The target was the uncharacterized protein MJ0327 from Methanocaldococcus jannaschii.

Target sequence: MINMKVAISMDVDKISNSFEDCKYFLIVRIDDNEVKSTKVIFNDESGKKSIVKENVNAIICKNISEENYKKFSKKIEIYHAEGDDVDKNISLFIEGELSKISNP

Starting binder sequence: DEEKDRLVAAAPRRVVLEAKRLGIPIAEVTYDADTRILRIIIGLSPDAPPIEIEVELLSEEDLRRVAEKGEISGRIRVRRLN

Predicted structure:
């Protein structure tokens, strides 16, 4: 996996049940199958705009609204989180083992 | 290394959690594994410039302390952003 940025919708230490209502986004840059950098962006109207400015290639979330799915899926692949453990989901994403969301 | 990936992902999250517990208003936290720089922006009043804290982590143990406990050590530089 080369030069990928993924946004993960987070509450405290767990992946949020809701993309729209999460506390923050963890932006993870992956290159050569390694985590190279991470950034926390708080979820507010500015934070949602910041996700666009971050040029992420992927989103990992448990649930996403149809409206947001349509908005982001044009350029961004959206993956379904397996449980709420962020470290496990990062590993699964790097290994290509997460499934894409096709029906929000 | 999967353990290193886990620590790199945990570091900014743990800093945010500890800042919240201590009542420190963080606007941004970034960690870059290539430069080993943890960057923390504190600032919140629209009337005051934010404060940037840059921490160069000098060892894997420095990273582990940040990622596991939110304890910051290393070469620290503090400045006010304009």
């Amino acid at each position: 996996m080369i030069n990928m940025k993924v946004a993960i919708s987070m509450d405290v230490d767990k992946i949020s049940n809701s993309f729209e209502d999460c506390k923050y986004f963890l932006i993870v840059r992956i290159d050569d199958n390694e985590v190279k950098s991470t950034k926390v962006i708080f979820n507010d109207e500015s934070g949602k705009k910041s996700i666009v400015k971050e040029n992420v290639n992927a989103i990992i979330c448990k649930n996403i609204s149809e409206e947001n799915y349509k908005k982001f899926s044009k350029k961004i692949e959206i993956y379904h989180a397996e449980g709420d453990d962020v470290d496990k989901n990062i590993s699964l994403f790097i290994e290509g083992e997460l499934s894409k969301i096709s029906n929000p | 290394d999967e353990e290193k990936d886990r620590l790199v992902a945990a570091a900014p999250r743990r800093v945010v959690l500890e800042a919240k517990r201590l009542g420190i208003p963080i606007a941004e936290v970034t960690y870059d594994a290539d430069t080993r720089i943890l960057r923390i922006i504190i600032g919140l009043s629209p009337d005051a410039p934010p404060i940037e804290i840059e921490v160069e982590l000098l060892s894997e143990e420095d990273l582990r302390r940040v990622a596991e406990k939110g304890e910051i050590s290393g070469r620290i530089r503090v400045r006010r952003l304009n």

All structures and outcomes here were computed by a model, so they are plausible predictions that have not been checked by measurement.

## Trial 1: Asp1

Methionine in place of the binder's Asp1 was predicted to boost binding greatly. The aspartate, just ahead of the first helix, had made no lasting contact. Methionine lay against target Asp87 and Ile90, and its backbone hydrogen-bonded to target Ser91. A flexible, nonpolar side chain probably suited Ile90 while removing a negative charge near Asp87. This variant became the parent, the design on which further mutations were made.

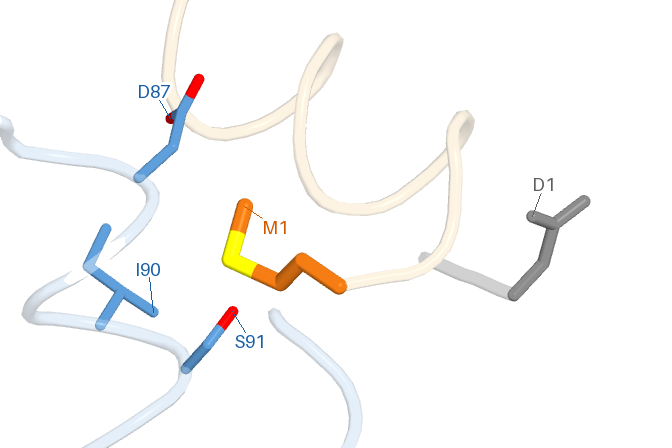
Methionine in place of Asp1 near target Asp87, Ile90 and Ser91, with the old binder overlaid on the new pose, the old side chain gray, the new one orange and target residues blue. Only one of the repeated predictions is pictured each time, with dashes for its possible hydrogen bonds; the description keeps to bonds found in a majority of the models.

## Trial 2: Met1, Tyr31 and Ala67

With aspartate in place of Met1, phenylalanine in place of Tyr31 and leucine in place of Ala67, predicted affinity fell steeply, and the parent was kept. Position 1 lost its hold on target Asp87, Ile90 and Ser91. Phe31 preserved the backbone hydrogen bond to target Thr38, and position 67 stayed out of the interface. Given trial 1, losing methionine was the likeliest cause, though the other mutations may have contributed.

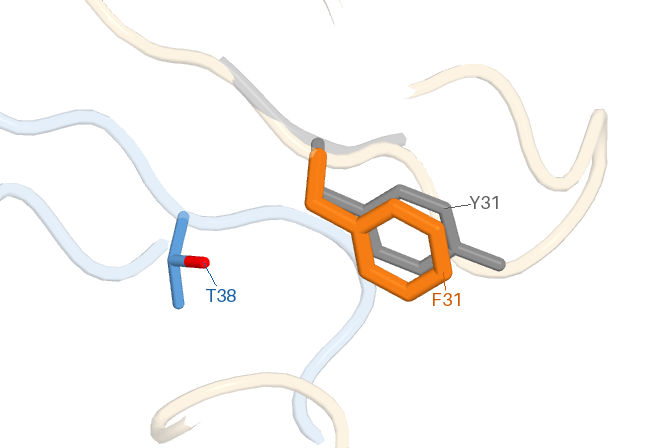
Phenylalanine in place of Tyr31, beside target Thr38.

## Trial 3: Pro12, Val16 and Ala27

Leucine in place of Pro12, phenylalanine in place of Val16 and isoleucine in place of Ala27 together scored far below the parent and were dropped. Pro12 had rested on target Thr38 and Val16 on target Val40 and Phe42, while Ala27 had grazed Phe42. The model could not place the variant reliably. The larger side chains may have crowded a close fit, but none could be blamed individually.

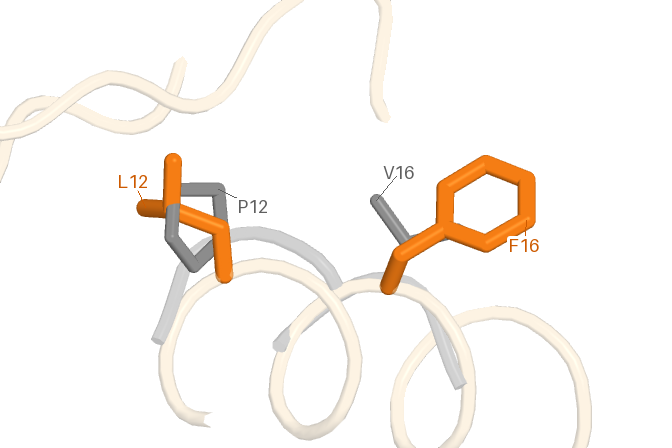
Phenylalanine in place of Val16 and leucine in place of Pro12, with the old binder overlaid on the new pose.

## Trial 4: Arg13, Ile26 and Val29

A variant with tyrosine in place of Arg13, phenylalanine in place of Ile26 and asparagine in place of Val29 came out far behind in the prediction. In the parent, which was retained, Arg13 lay against target Tyr24, Leu26 and Val86, Ile26 brushed target Phe42, and Val29 paired its backbone with target Val40. No trustworthy arrangement emerged for the variant, so it was unclear which mutation did the damage.

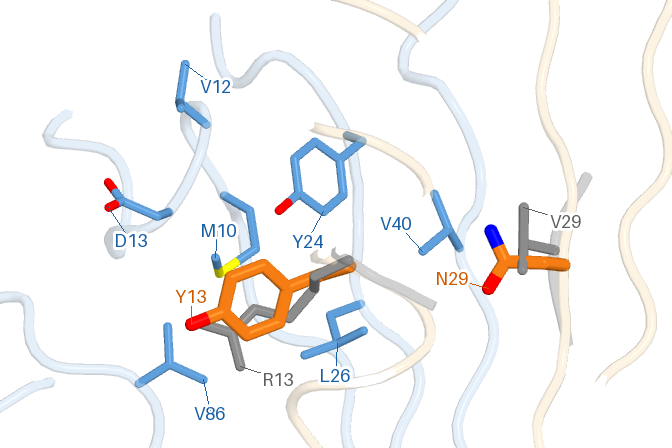
Tyrosine in place of Arg13 and asparagine in place of Val29, with target residues including Tyr24, Leu26, Val40 and Val86.

## Trial 5: Val8

Isoleucine in place of Val8 left predicted affinity about the same and was not adopted. In the first helix, either residue touched target Val35 and hydrogen-bonded through its backbone to target Thr38. Elsewhere, a salt bridge formed between binder Lys4 and target Glu34, while that between binder Asp34 and target Lys36 disappeared. The extra carbon seemed to fit without adding anything useful.

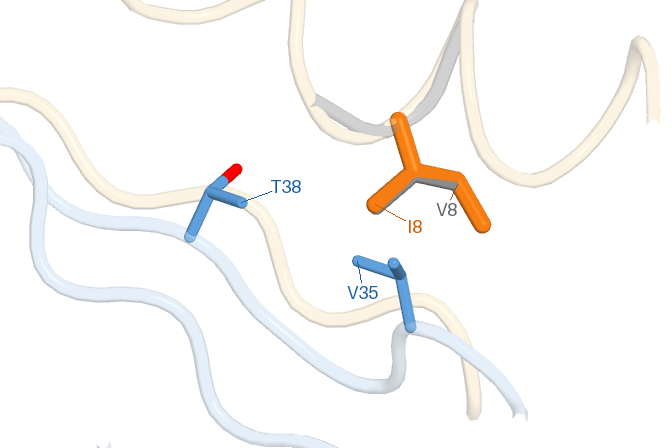
Isoleucine in place of Val8, beside target Val35 and Thr38.

## Trial 6: Met1, Pro12 and Tyr31

Combining aspartate in place of Met1, valine in place of Pro12 and phenylalanine in place of Tyr31 was predicted to diminish binding severely, so the parent stood. The modelled complex was too uncertain to show whether positions 12 and 31 still met target Thr38. Giving up the methionine that had covered target Asp87 and Ile90 probably hurt, but its share could not be separated from the others.

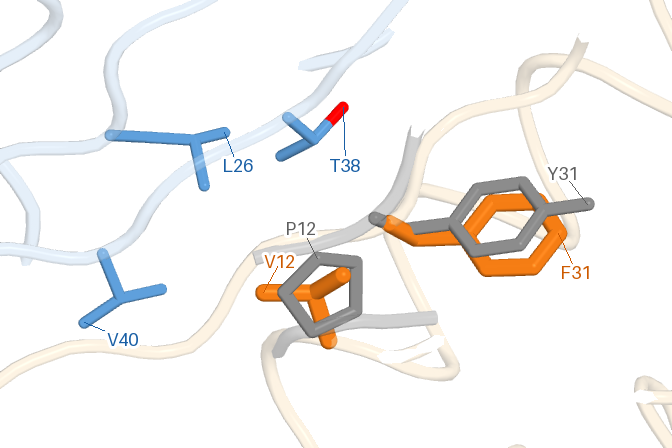
Valine in place of Pro12 and phenylalanine in place of Tyr31, with target Leu26, Thr38 and Val40.

## Trial 7: Thr30, Arg39 and Glu56

With isoleucine in place of Thr30, lysine in place of Arg39 and arginine in place of Glu56, the design was predicted to bind worse and was set aside. Position 30, in the first strand, leaned on target Lys39 both before and after. The other two positions, in neighbouring strands, had no persistent target contact. Binder Glu28 even gained salt bridges to target Lys39 and Lys49, so the contacts did not explain the decline.

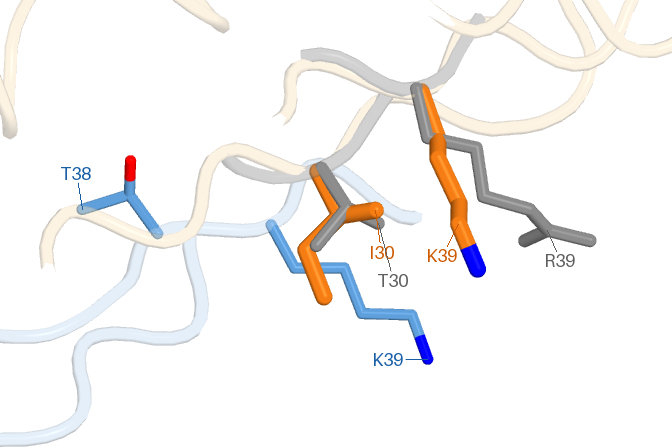
Isoleucine in place of Thr30 and lysine in place of Arg39, with target Thr38 and Lys39.

## Trial 8: Ile26

Methionine in place of Ile26 scored below the parent and was not kept. Either residue only skimmed target Phe42 from its loop, and the changes elsewhere were gains, such as binder Asp32 meeting target Ser37. The contacts offered no clear reason, although the branched isoleucine may have supported the loop better.

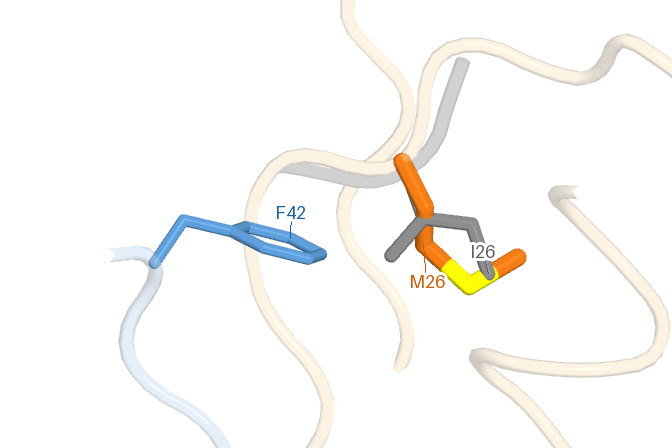
Methionine in place of Ile26, beside target Phe42.

## Trial 9: Leu17

Tryptophan in place of Leu17 came out roughly level with the parent in the prediction. Like leucine, it reached from the first helix to target Val12, and it added a hydrogen bond to that residue's backbone. Such a bond can be worth little when it merely replaces one to water, which may have been the case here. Leucine stayed.

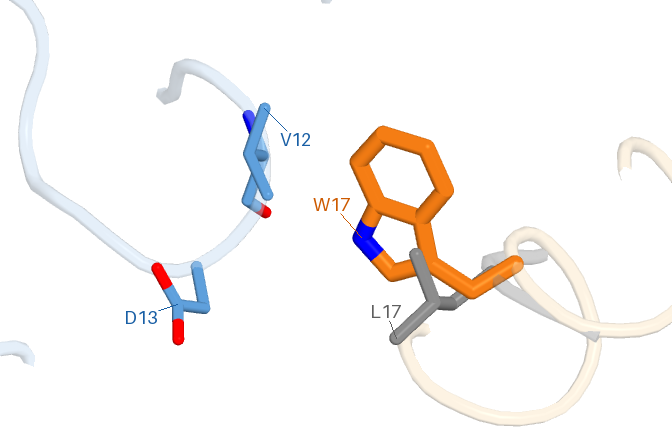
Tryptophan in place of Leu17, near target Val12 and Asp13.

## Trial 10: Met1, Val8 and Ile42

This trial put aspartate in place of Met1, isoleucine in place of Val8 and methionine in place of Ile42. Predicted affinity fell sharply, and none was carried forward. Asp1 again failed to engage target Asp87, Ile90 and Ser91. Ile8 kept its contacts with target Val35 and Thr38 and had been neutral alone, while position 42 lay off the interface. That pointed to position 1, without excluding an effect of Met42 on the fold.

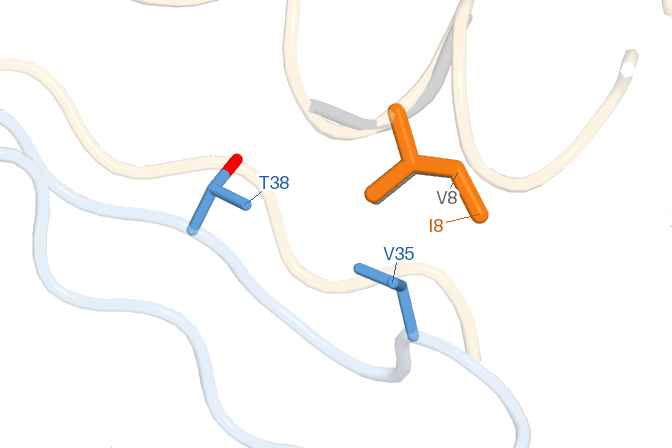
Isoleucine in place of Val8, with target Val35 and Thr38.

## Trial 11: Asp5

Serine in place of Asp5 scored far above the parent. Both residues, in the first helix, touched target Val35 and hydrogen-bonded to its backbone, but the aspartate had also pressed against target Glu34. Serine probably preserved the useful bond while relieving repulsion between the acidic side chains. The new parent carried Met1 and Ser5.

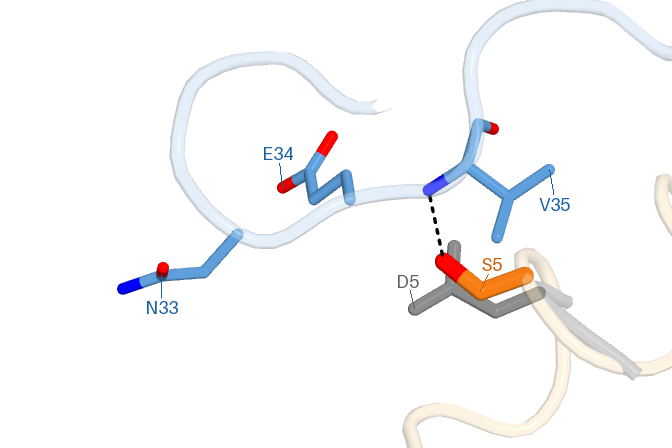
Serine in place of Asp5, near target Asn33, Glu34 and Val35.

## Trial 12: Val8

Tyrosine in place of Val8 was predicted to bind much worse, so valine remained. Tyrosine kept the contact with target Val35 and the backbone hydrogen bond to target Thr38, but both it and binder Asp32 lost touch with target Ser37. Since isoleucine had been tolerated, this site seemed to accept a little extra bulk but not a large aromatic ring.

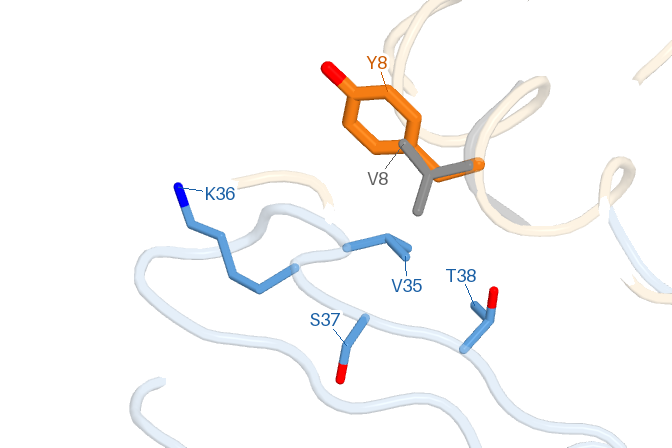
Tyrosine in place of Val8, alongside target Val35, Lys36, Ser37 and Thr38.

## Trial 13: Pro12, Ile26 and Asp34

Threonine in place of Pro12, phenylalanine in place of Ile26 and tyrosine in place of Asp34 came out far behind in the prediction and were discarded. Thr12 stayed against target Thr38 and added a hydrogen bond to it, and position 26 still met target Phe42. Tyr34 exchanged a salt bridge to target Arg29 for contact with target Lys36. Losing that charge pair may have mattered, but the mutations were not tested separately.

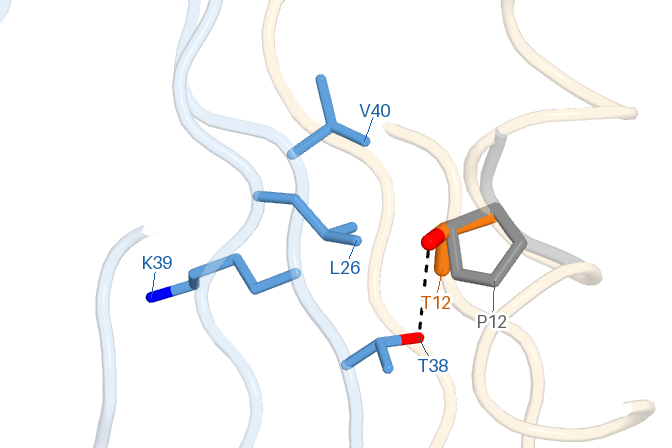
Threonine in place of Pro12, with target Leu26, Thr38, Lys39 and Val40.

## Trial 14: Pro12, Ile26 and Asp32

With glutamate in place of Pro12, phenylalanine in place of Ile26 and glutamate in place of Asp32, predicted affinity fell a long way, leaving the parent unchanged. The original residues had contacted target Thr38, Phe42 and Ser37, respectively, and the model found no dependable placement for the variant. Every replacement of Pro12 had accompanied a large loss, suggesting a need for its compact ring, although other mutations were always present.

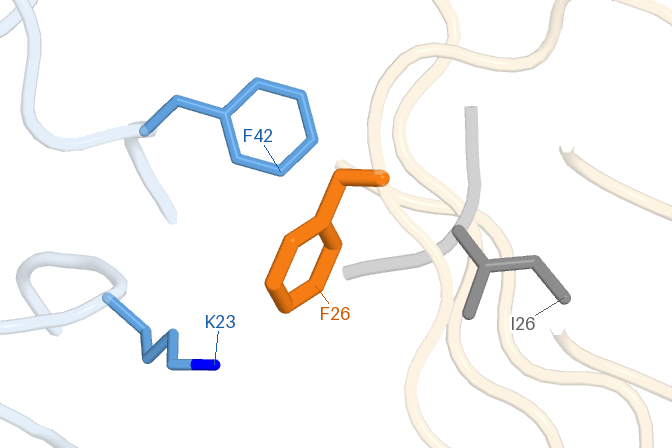
Phenylalanine in place of Ile26 near target Lys23 and Phe42, with the old binder overlaid on the new pose.

## Trial 15: Arg13

Tryptophan in place of Arg13 was predicted to diminish binding greatly and was rejected. In this parent, arginine lay across target Leu26 and Val86 and formed salt bridges with target Asp13 and Asp87. Tryptophan kept the nonpolar contacts and reached target Tyr24, but could not pair with the aspartates. This patch apparently favored a long side chain with a positively charged tip.

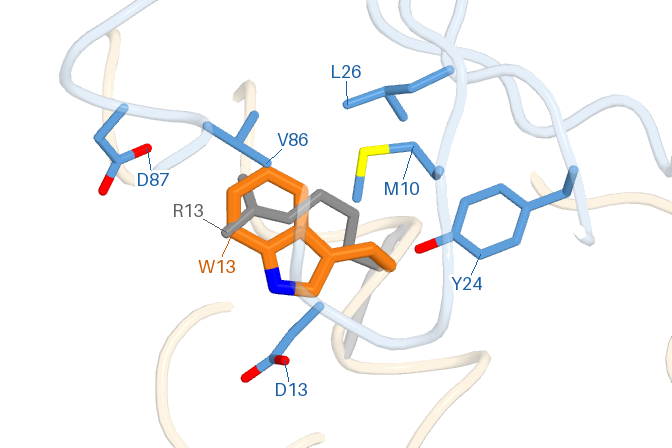
Tryptophan in place of Arg13, among target Met10, Asp13, Tyr24, Leu26, Val86 and Asp87.

## Trial 16: Val16

Tyrosine in place of Val16 scored far below the parent, and valine was retained. The ring still met target Val40 and Phe42 and extended to target Tyr24. However, binder Arg13, a helical turn away, lost its contact with target Leu26 and its salt bridge to target Asp87. The larger residue probably gained its extra contact at its neighbour's expense.

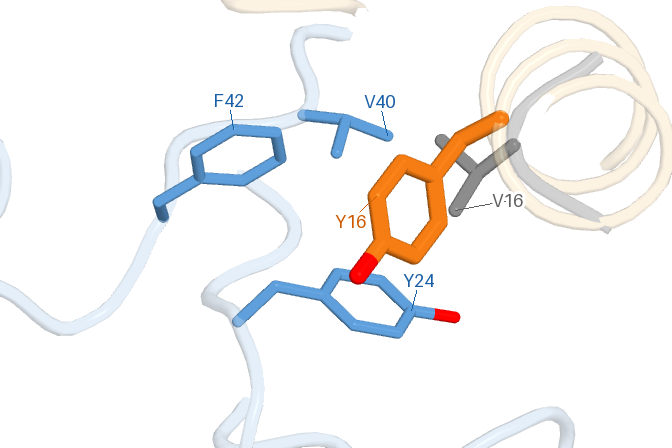
Tyrosine in place of Val16, beside target Tyr24, Val40 and Phe42.

## Trial 17: Glu2, Ala9 and Asp34

Serine in place of Glu2, leucine in place of Ala9 and glutamate in place of Asp34 came out ahead in the prediction, and all were kept. Glu2 had sat near the like-charged target Glu34, whereas Ser2 hydrogen-bonded to it, as binder Ser5 now did too. Ala9 had only grazed the target, while Leu9 settled against target Val28, Val35 and Ile90. The binder's own Glu34 preserved the salt bridge to target Arg29 and added contact with target Lys36. Each mutation could have helped, and the gain came despite Met1 losing its backbone hydrogen bond to target Ser91.

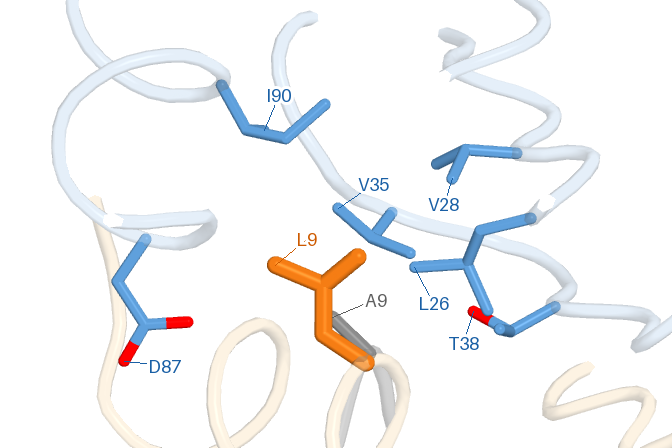
Leucine in place of Ala9, among target Leu26, Val28, Val35, Thr38, Asp87 and Ile90.

## What the predictions favored

The best design overall came from trial 17. It differed from the start by Met1, Ser2, Ser5, Leu9 and Glu34, and was predicted to bind far better, with a confidently modelled interface.

Final binder sequence: MSEKSRLVLAAPRRVVLEAKRLGIPIAEVTYDAETRILRIIIGLSPDAPPIEIEVELLSEEDLRRVAEKGEISGRIRVRRLN

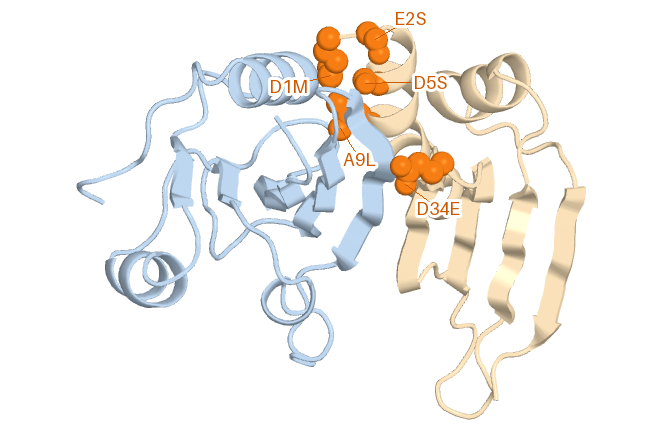
The whole final complex, with the target pale blue, the binder pale orange and side chains that differ from the start as orange spheres.

The predictions favored a binder that paired its backbone at positions 29, 31 and 33 with target Val40, Thr38 and Lys36, and laid its first helix over the adjoining surface. The clearest gains came from methionine at position 1, against target Ile90, and a small, neutral hydrogen-bonding residue at position 5, beside target Glu34 and Val35.

Along the helix, the model preferred modest aliphatic side chains at positions 8 and 16, and arginine at 13 to combine nonpolar contact with a salt bridge to target Asp13. Serine at 2, leucine at 9, proline at 12 and an acidic residue at 34 facing target Arg29 also appeared favorable, though that evidence came only from combined mutations.

The predictions argued against acidic residues at binder positions 1 and 5, and possibly 2, where the target was itself acidic. They also disfavored methionine at 26 and large aromatic rings at 8, 13 and 16, even where a ring reached more of the target.